# Mutating a minibinder against a WH1 domain

The target is a WH1 domain-containing protein from jawed vertebrates (Gnathostomata), and the sequence shown may be only part of it. The site lies across several β-strands and their adjoining loops.

Target sequence: IESSICQARATVMIYDDGNKKWLPAGAGPQAFSRVQIYHNPTNNAFRIVGRKMQTDQQVVINCPIVRGLKYNQATANFHQWRDARQVWGLNFGSKEDAALFASGMAHALEVLNSMADAGKYVFGSRLEQQRLEQQERERQEQEQQEREKQERERLERERQAAAGQEAL

Starting minibinder, 74 residues: MANITITISESDISDELLEEIIERALEEMKEEGKTSAAINIFYDSDGDDDDDWWVNYFLGEDDTDIYGEKFTLN

The predicted pose of the binder on its target:
Amino acid sequence: IESSICQARATVMIYDDGNKKWLPAGAGPQAFSRVQIYHNPTNNAFRIVGRKMQTDQQVVINCPIVRGLKYNQATANFHQWRDARQVWGLNFGSKEDAALFASGMAHALEVLNSMADAGKYVFGSRLEQQRLEQQERERQEQEQQEREKQERERLERERQAAAGQEAL
Amino acid sequence: MANITITISESDISDELLEEIIERALEEMKEEGKTSAAINIFYDSDGDDDDDWWVNYFLGEDDTDIYGEKFTLN
């Protein structure tokens, strides 16, 4: 079962080299995502998963963290890295979220580096792994739906509170 | 009056490259009608022989307009 080791709010971005512009990941207008680092303790795999905080819950990033990934804290609020296909960016909503996520990335990379030193890489049976992931994914989806419902209700209250303050 | 804030993570950038970056920022600000920009310059090496300088331009006070360039010096 994968577990979240940190979460932060950021706009997930992809660099468009053709136009020299950072574009929001996913379809639709730019929006904050809840970005999490998931850890699978069975094989010490880590991945970055980001879902928009809007109604559609679109997954805009699902990026494995690999050994040797260079995580660039370009500014206090904007971090970037590259994988084999694209250059990813996270435009955090606060310096606190950015620092929290950077600490999670540093931890994940430290674990992955120490696994390389030990020469261990546990890779279970593909078929058994798929069955276990399906069961755990179902459970995680239930928990994520509840968490996303809570986050949407909180965000809606914040928007309504802001609109009420303007109305005064 | 234009307001530009520059953040450099490495101190090895040449004056020539820095001047080019500032001129590009002023051009982009003029084209987009912005009076402020934040510029982020850092060295992004993948462990290869390439020297990759990244420049990110955050135009205006919102960070919705972000431009980026990659400079390879070698």

The target's strands present aromatic Y15, W22 and F78, polar Q80 and N91, and basic K20, K21 and R82, while its loops contribute N72, A74 and T75. All structures and changes in binding here come from computation, not experiment. Each step mutates the reference, meaning the best design so far, and is compared with it.

## The scaffold and the aromatic face

Problem 1. What do I6→V in the binder's first strand and E23→A in its first helix do to the starting design?

Solution. Predicted binding is stronger, and both mutations enter the reference. Neither position has a lasting contact with the target before or after, so the contacts do not explain the gain or show which mutation supplies it.

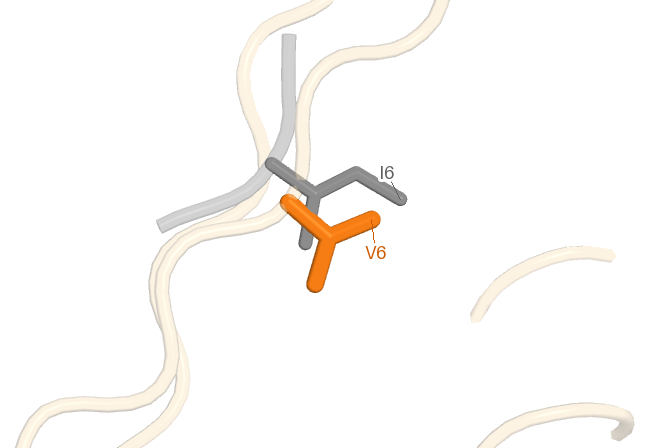
I6→V, with the old side chain gray and the new one orange; target residues, blue in close-ups, are too distant to appear here. These views use one predicted model apiece and draw its polar contacts as dashes; the description keeps to bonds found in a majority of the models.

Problem 2. How does I66→F, in the binder's fourth strand, fare?

Solution. It is computed to be strongly unfavorable and is dropped. Binder I66 pairs its backbone with that of target W22 and rests against target W22 and F78. With phenylalanine, no reliable bound arrangement emerges. Both side chains are hydrophobic, which suggests that this spot selects for shape and cannot accommodate the larger, rigid ring.

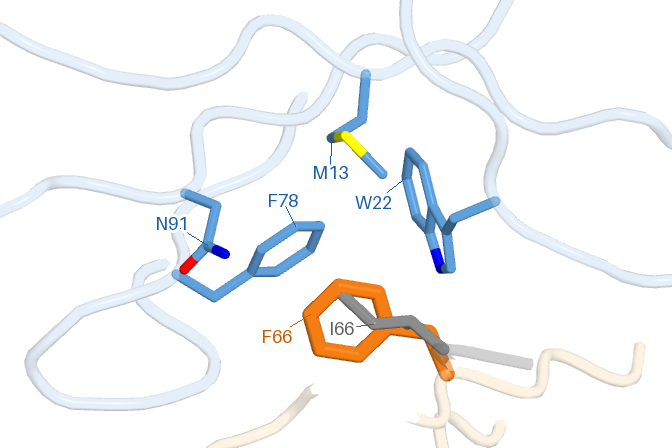
I66→F beside target M13, W22, F78 and N91.

Problem 3. What follows from W54→L in the third strand together with Y67→E in the fourth?

Solution. Predicted binding is much weaker, so the reference stands. Binder W54 spans target Y15, W22, Q80 and V87, and binder Y67 lies against target K21. The variant cannot be placed with confidence. Leucine probably covers too little of the surface that the indole fills, though losing the tyrosine may also matter.

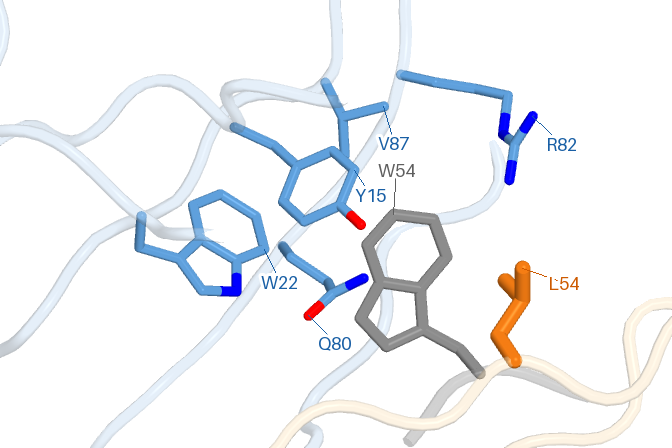
W54→L among target Y15, W22, Q80, R82 and V87.

Problem 4. What if N40→S in the second strand accompanies W54→L and N56→Y in the third?

Solution. The set is predicted to diminish binding sharply and is discarded. In the reference, binder N40 hydrogen-bonds to the backbone of target A74, and binder N56 to target W22 and Q80. The variant has no dependable bound structure. Shrinking W54 while crowding a neighboring polar position is a plausible cause, but no mutation is isolated.

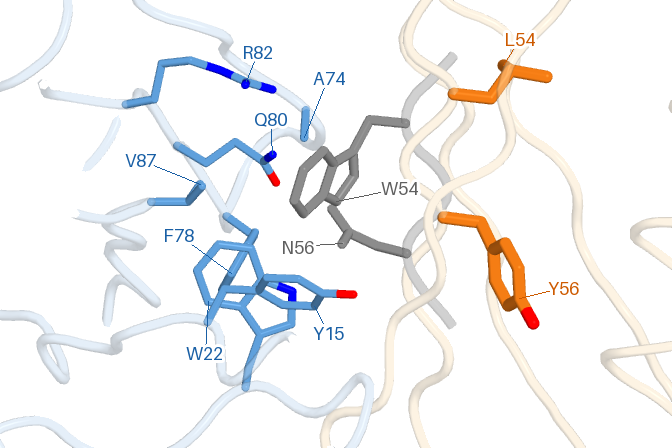
W54→L and N56→Y with target Y15, W22, A74, F78, Q80, R82 and V87.

Problem 5. How does the third strand respond to N56→L and F58→Y?

Solution. The pair is computed to be highly unfavorable and is not kept. Leucine resembles asparagine in size but cannot make its hydrogen bonds to target W22 and Q80. Tyrosine adds a hydroxyl where binder F58 nestles against target T75 and F78. Either change could explain why the binder's placement becomes uncertain.

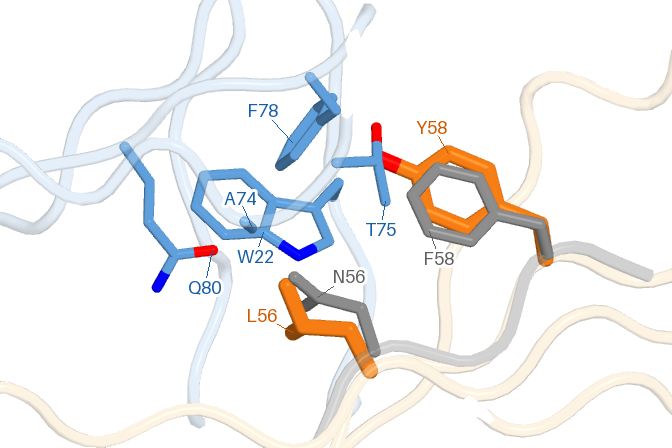
N56→L and F58→Y near target W22, A74, T75, F78 and Q80.

## The fourth strand and the acidic loop

Problem 6. What is the effect of Y43→L in the second strand with G68→A in the fourth?

Solution. Predicted binding is weaker, and neither is retained. Binder position 43 loses its backbone hydrogen bond to target K70. Binder A68 keeps glycine's backbone hydrogen bonds to target Y15 and K20 and now presses against Y15. The added methyl may crowd that ring, or the loss at position 43 may be responsible.

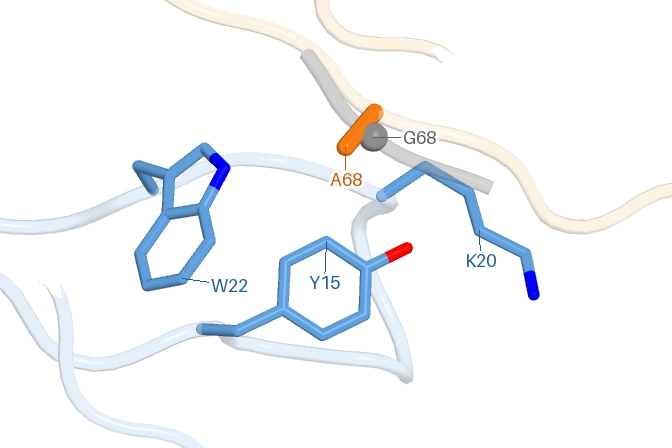
G68→A beside target Y15, K20 and W22.

Problem 7. How do the loop mutations D44→Q and D63→F fare?

Solution. They are predicted to diminish binding and are set aside. Binder D44 forms a salt bridge with target R82, whereas neutral Q44 touches target N72 and hydrogen-bonds to target Q80. Binder position 63 loses a glancing contact with target N91. The binder also shifts, and its W54 loses contact with target W22 and Q80. The new interactions apparently fail to repay these losses.

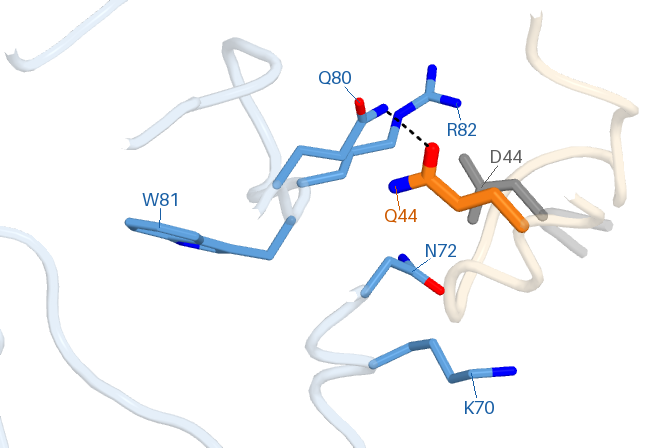
D44→Q with target K70, N72, Q80, W81 and R82.

Problem 8. What happens with I66→V and Y67→I, neighbors in the fourth strand?

Solution. Predicted binding is far weaker, leaving the reference unchanged. No convincing complex forms in the model. Valine offers target W22 and F78 less surface than isoleucine, and position 67 loses the ring that lies along target K21. Taken with step 2, this hints that isoleucine fits closely, though Y67→I clouds the comparison.

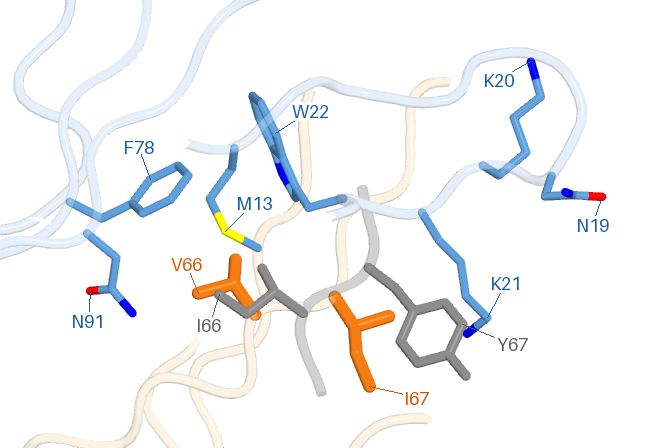
I66→V and Y67→I with target M13, N19, K20, K21, W22, F78 and N91.

Problem 9. What does the loop mutation D44→Y do alone?

Solution. It is computed to be very unfavorable and is rejected. Tyrosine removes the charge that pairs with target R82, and the binder no longer has a well-defined position. Since the glutamine variant also loses ground, a small acidic side chain seems to suit this spot, and tyrosine's bulk may add to the cost.

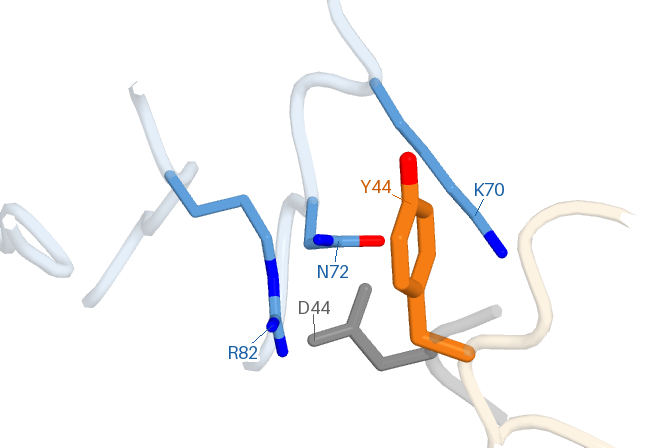
D44→Y near target K70, N72 and R82.

Problem 10. How do Y67→K and E69→Y in the fourth strand compare with the reference?

Solution. They are predicted to diminish binding greatly and are dropped. Binder Y67 and E69 lie against target K21 and K20, respectively, while the variant's contacts cannot be modelled reliably. Adding a positive charge and removing a negative one beside these lysines probably makes the approach less attractive.

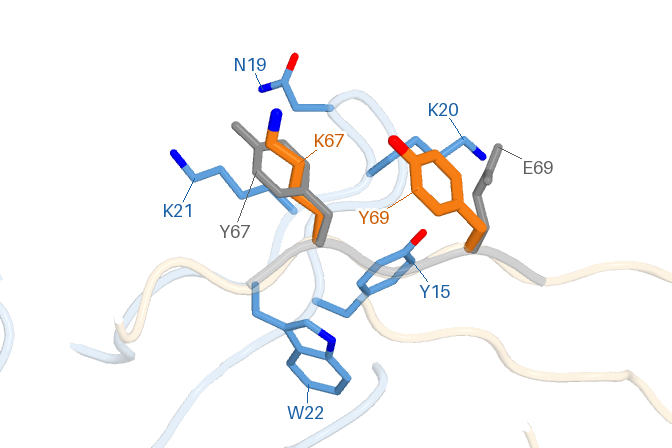
Y67→K and E69→Y with target Y15, N19, K20, K21 and W22.

## The edges of the interface

Problem 11. What results from N40→S in the second strand plus S45→P and T64→A in loops?

Solution. The combination is predicted to boost binding and becomes the reference. Binder S40 keeps the hydrogen bond to the backbone of target A74 but leaves target T75. The binder shifts, and its position 45 trades a faint contact with target K70 for a backbone hydrogen bond to target R82. Binder position 64 stops grazing target Q30. Proline may help by stiffening the loop, but no mutation can claim the gain alone.

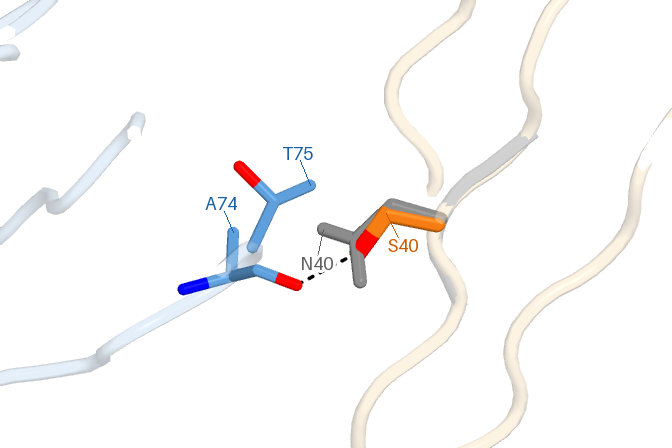
N40→S beside target A74 and T75.

Problem 12. What do D65→E and G68→A do in the fourth strand?

Solution. Predicted binding is much weaker, so both are discarded. Binder E65 preserves the salt bridge with target K21, and binder A68 again keeps its backbone bonds while touching target Y15. However, the binder moves, and target R82 loses a hydrogen bond to binder P45 and a salt bridge with binder D46. Small additions on this strand seem able to disturb contacts elsewhere.

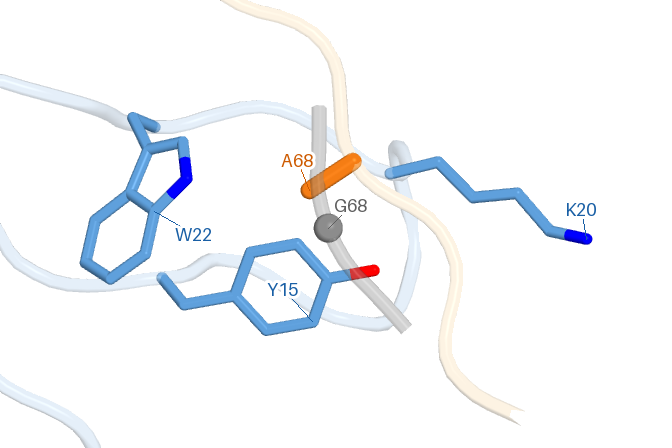
G68→A with target Y15, K20 and W22.

Problem 13. How does S9→D, in a binder loop, fare?

Solution. Predicted binding is about the same, and the reference keeps serine. Neither residue holds a steady contact with the target, so the new charge apparently finds no lasting partner.

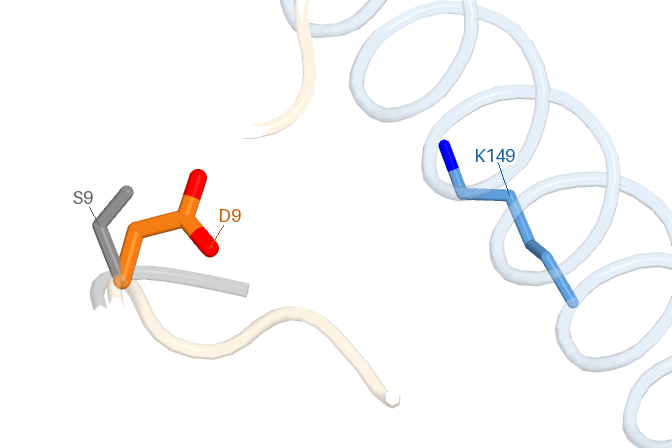
S9→D with target K149.

Problem 14. What comes of E10→Q in a loop with G68→W and E69→R in the fourth strand?

Solution. The set is computed to be strongly unfavorable and is not adopted. Binder E10 has no stable target contact, binder G68 bonds through its backbone to target Y15 and K20, and binder E69 only brushes Y15. The variant has no trustworthy placement. Tryptophan likely obstructs the backbone pairing, and arginine may be repelled by target K20.

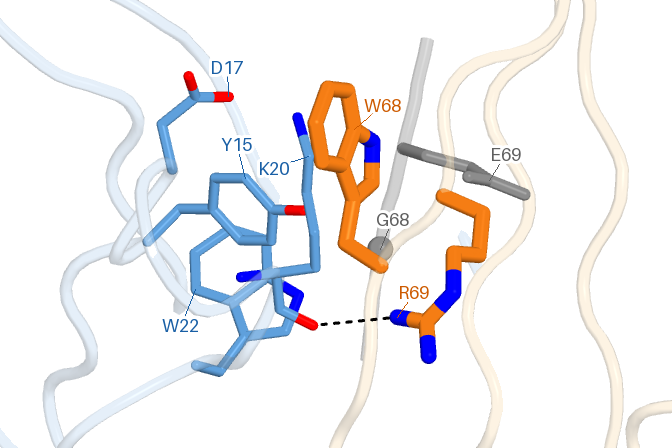
G68→W and E69→R near target Y15, D17, K20 and W22.

Problem 15. What does the loop mutation S11→N do?

Solution. It is computed to be essentially neutral, and the reference stays. Neither small polar residue engages the target persistently, which fits the lack of change.

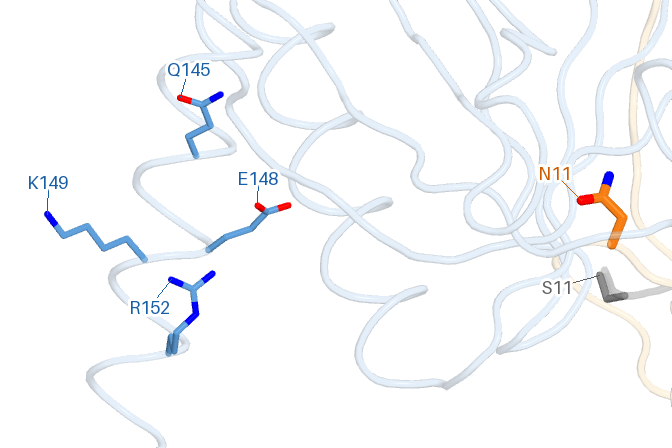
S11→N with target Q145, E148, K149 and R152.

Problem 16. How does E28→F, in the binder's first helix, fare?

Solution. It is predicted to boost binding greatly and joins the reference. Binder E28 has no steady target contact, and F28 merely grazes target K20, too little to explain the gain directly. Elsewhere, binder E32 gains a salt bridge with target K21, binder P45 a backbone hydrogen bond to target K70, and binder D63 a hydrogen bond to target N91. The binder's own K70 also no longer sits near the like charge of target R82. The benefit thus appears indirect, perhaps arising from how the helix settles.

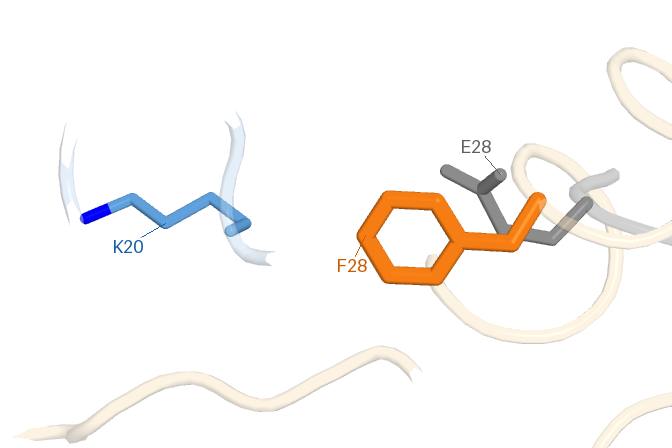
E28→F beside target K20.

Problem 17. What happens when I4→Y in the first strand joins D44→Y in a loop and G68→W in the fourth strand?

Solution. Predicted binding is far weaker, and the reference holds. Binder I4 has no regular target contact, but the other mutations remove the salt bridge to target R82 and put bulk beside target Y15 and K20. No credible complex results, in line with steps 9 and 14.

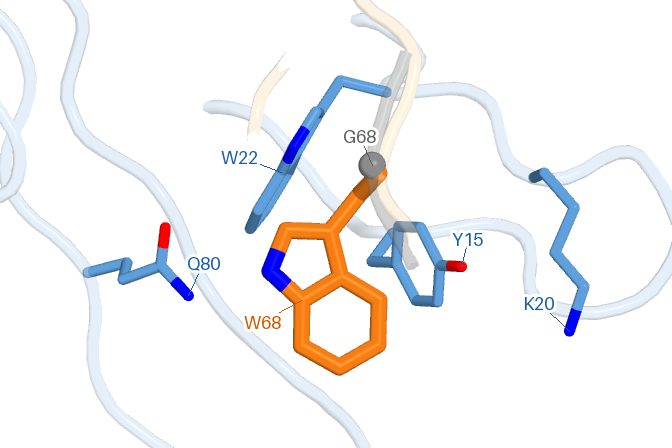
G68→W among target Y15, K20, W22 and Q80.

Problem 18. What is the effect of T7→E in the first strand with D12→E and A64→N in loops?

Solution. Predicted binding is essentially unchanged, so none is carried forward. Binder N64 gains a hydrogen bond and packing with target Q30, binder E7 skims target T75, and binder position 12 remains unengaged. Meanwhile, binder D63 loses its hydrogen bond to target N91, so gain and loss may cancel.

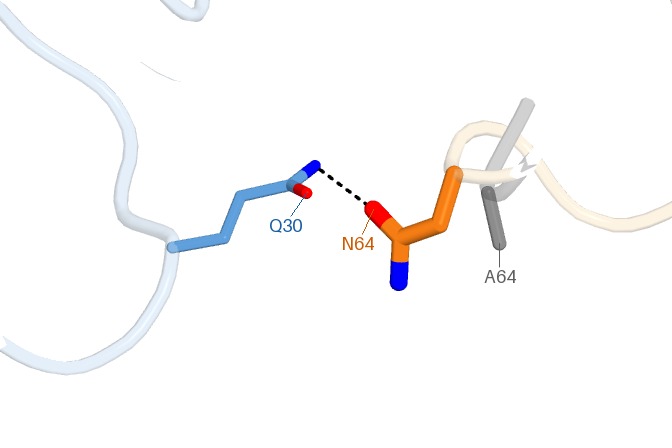
A64→N beside target Q30.

## The whole interface

The best design is the reference from step 16, carrying I6→V, E23→A, E28→F, N40→S, S45→P and T64→A. Its predicted binding is much stronger than that of the starting design, and its interface is modelled with confidence.

Final sequence: MANITVTISESDISDELLEEIIARALEFMKEEGKTSAAISIFYDPDGDDDDDWWVNYFLGEDDADIYGEKFTLN

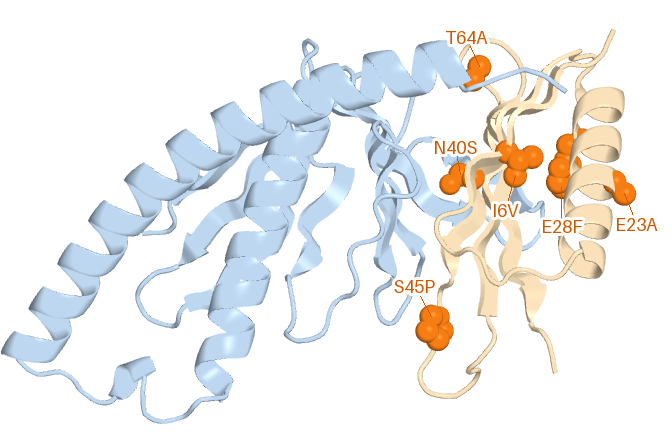
The final complex, with the target pale blue, the binder pale orange and side chains that differ from the start as orange spheres.

The predictions favor a binder that covers the target's aromatic face with closely fitted hydrophobic side chains: W54 against target Y15, W22 and V87, I66 against target W22 and F78, and F58 against target T75 and F78. Beside them, binder N56 supplies hydrogen bonds to target W22 and Q80, and binder F42 covers target N72, A74 and Q80. Of these, only I66 is tested alone, and F42 is never varied.

Along the fourth strand, they favor backbone pairing with target K20 and W22, glycine at binder position 68 and, less certainly, tyrosine at 67. The target's basic rim suits acidic partners, with binder D44 facing target R82 and binder E32 and D65 facing target K21. Phenylalanine at binder position 28 appears to support these surrounding contacts.

The predictions disfavor a ring at binder position 66, added bulk at 68 and loss of the acid at 44. Combined mutations also caution against a smaller side chain at 54, a nonpolar or bulky one at 56, and positive charge beside target K20 and K21.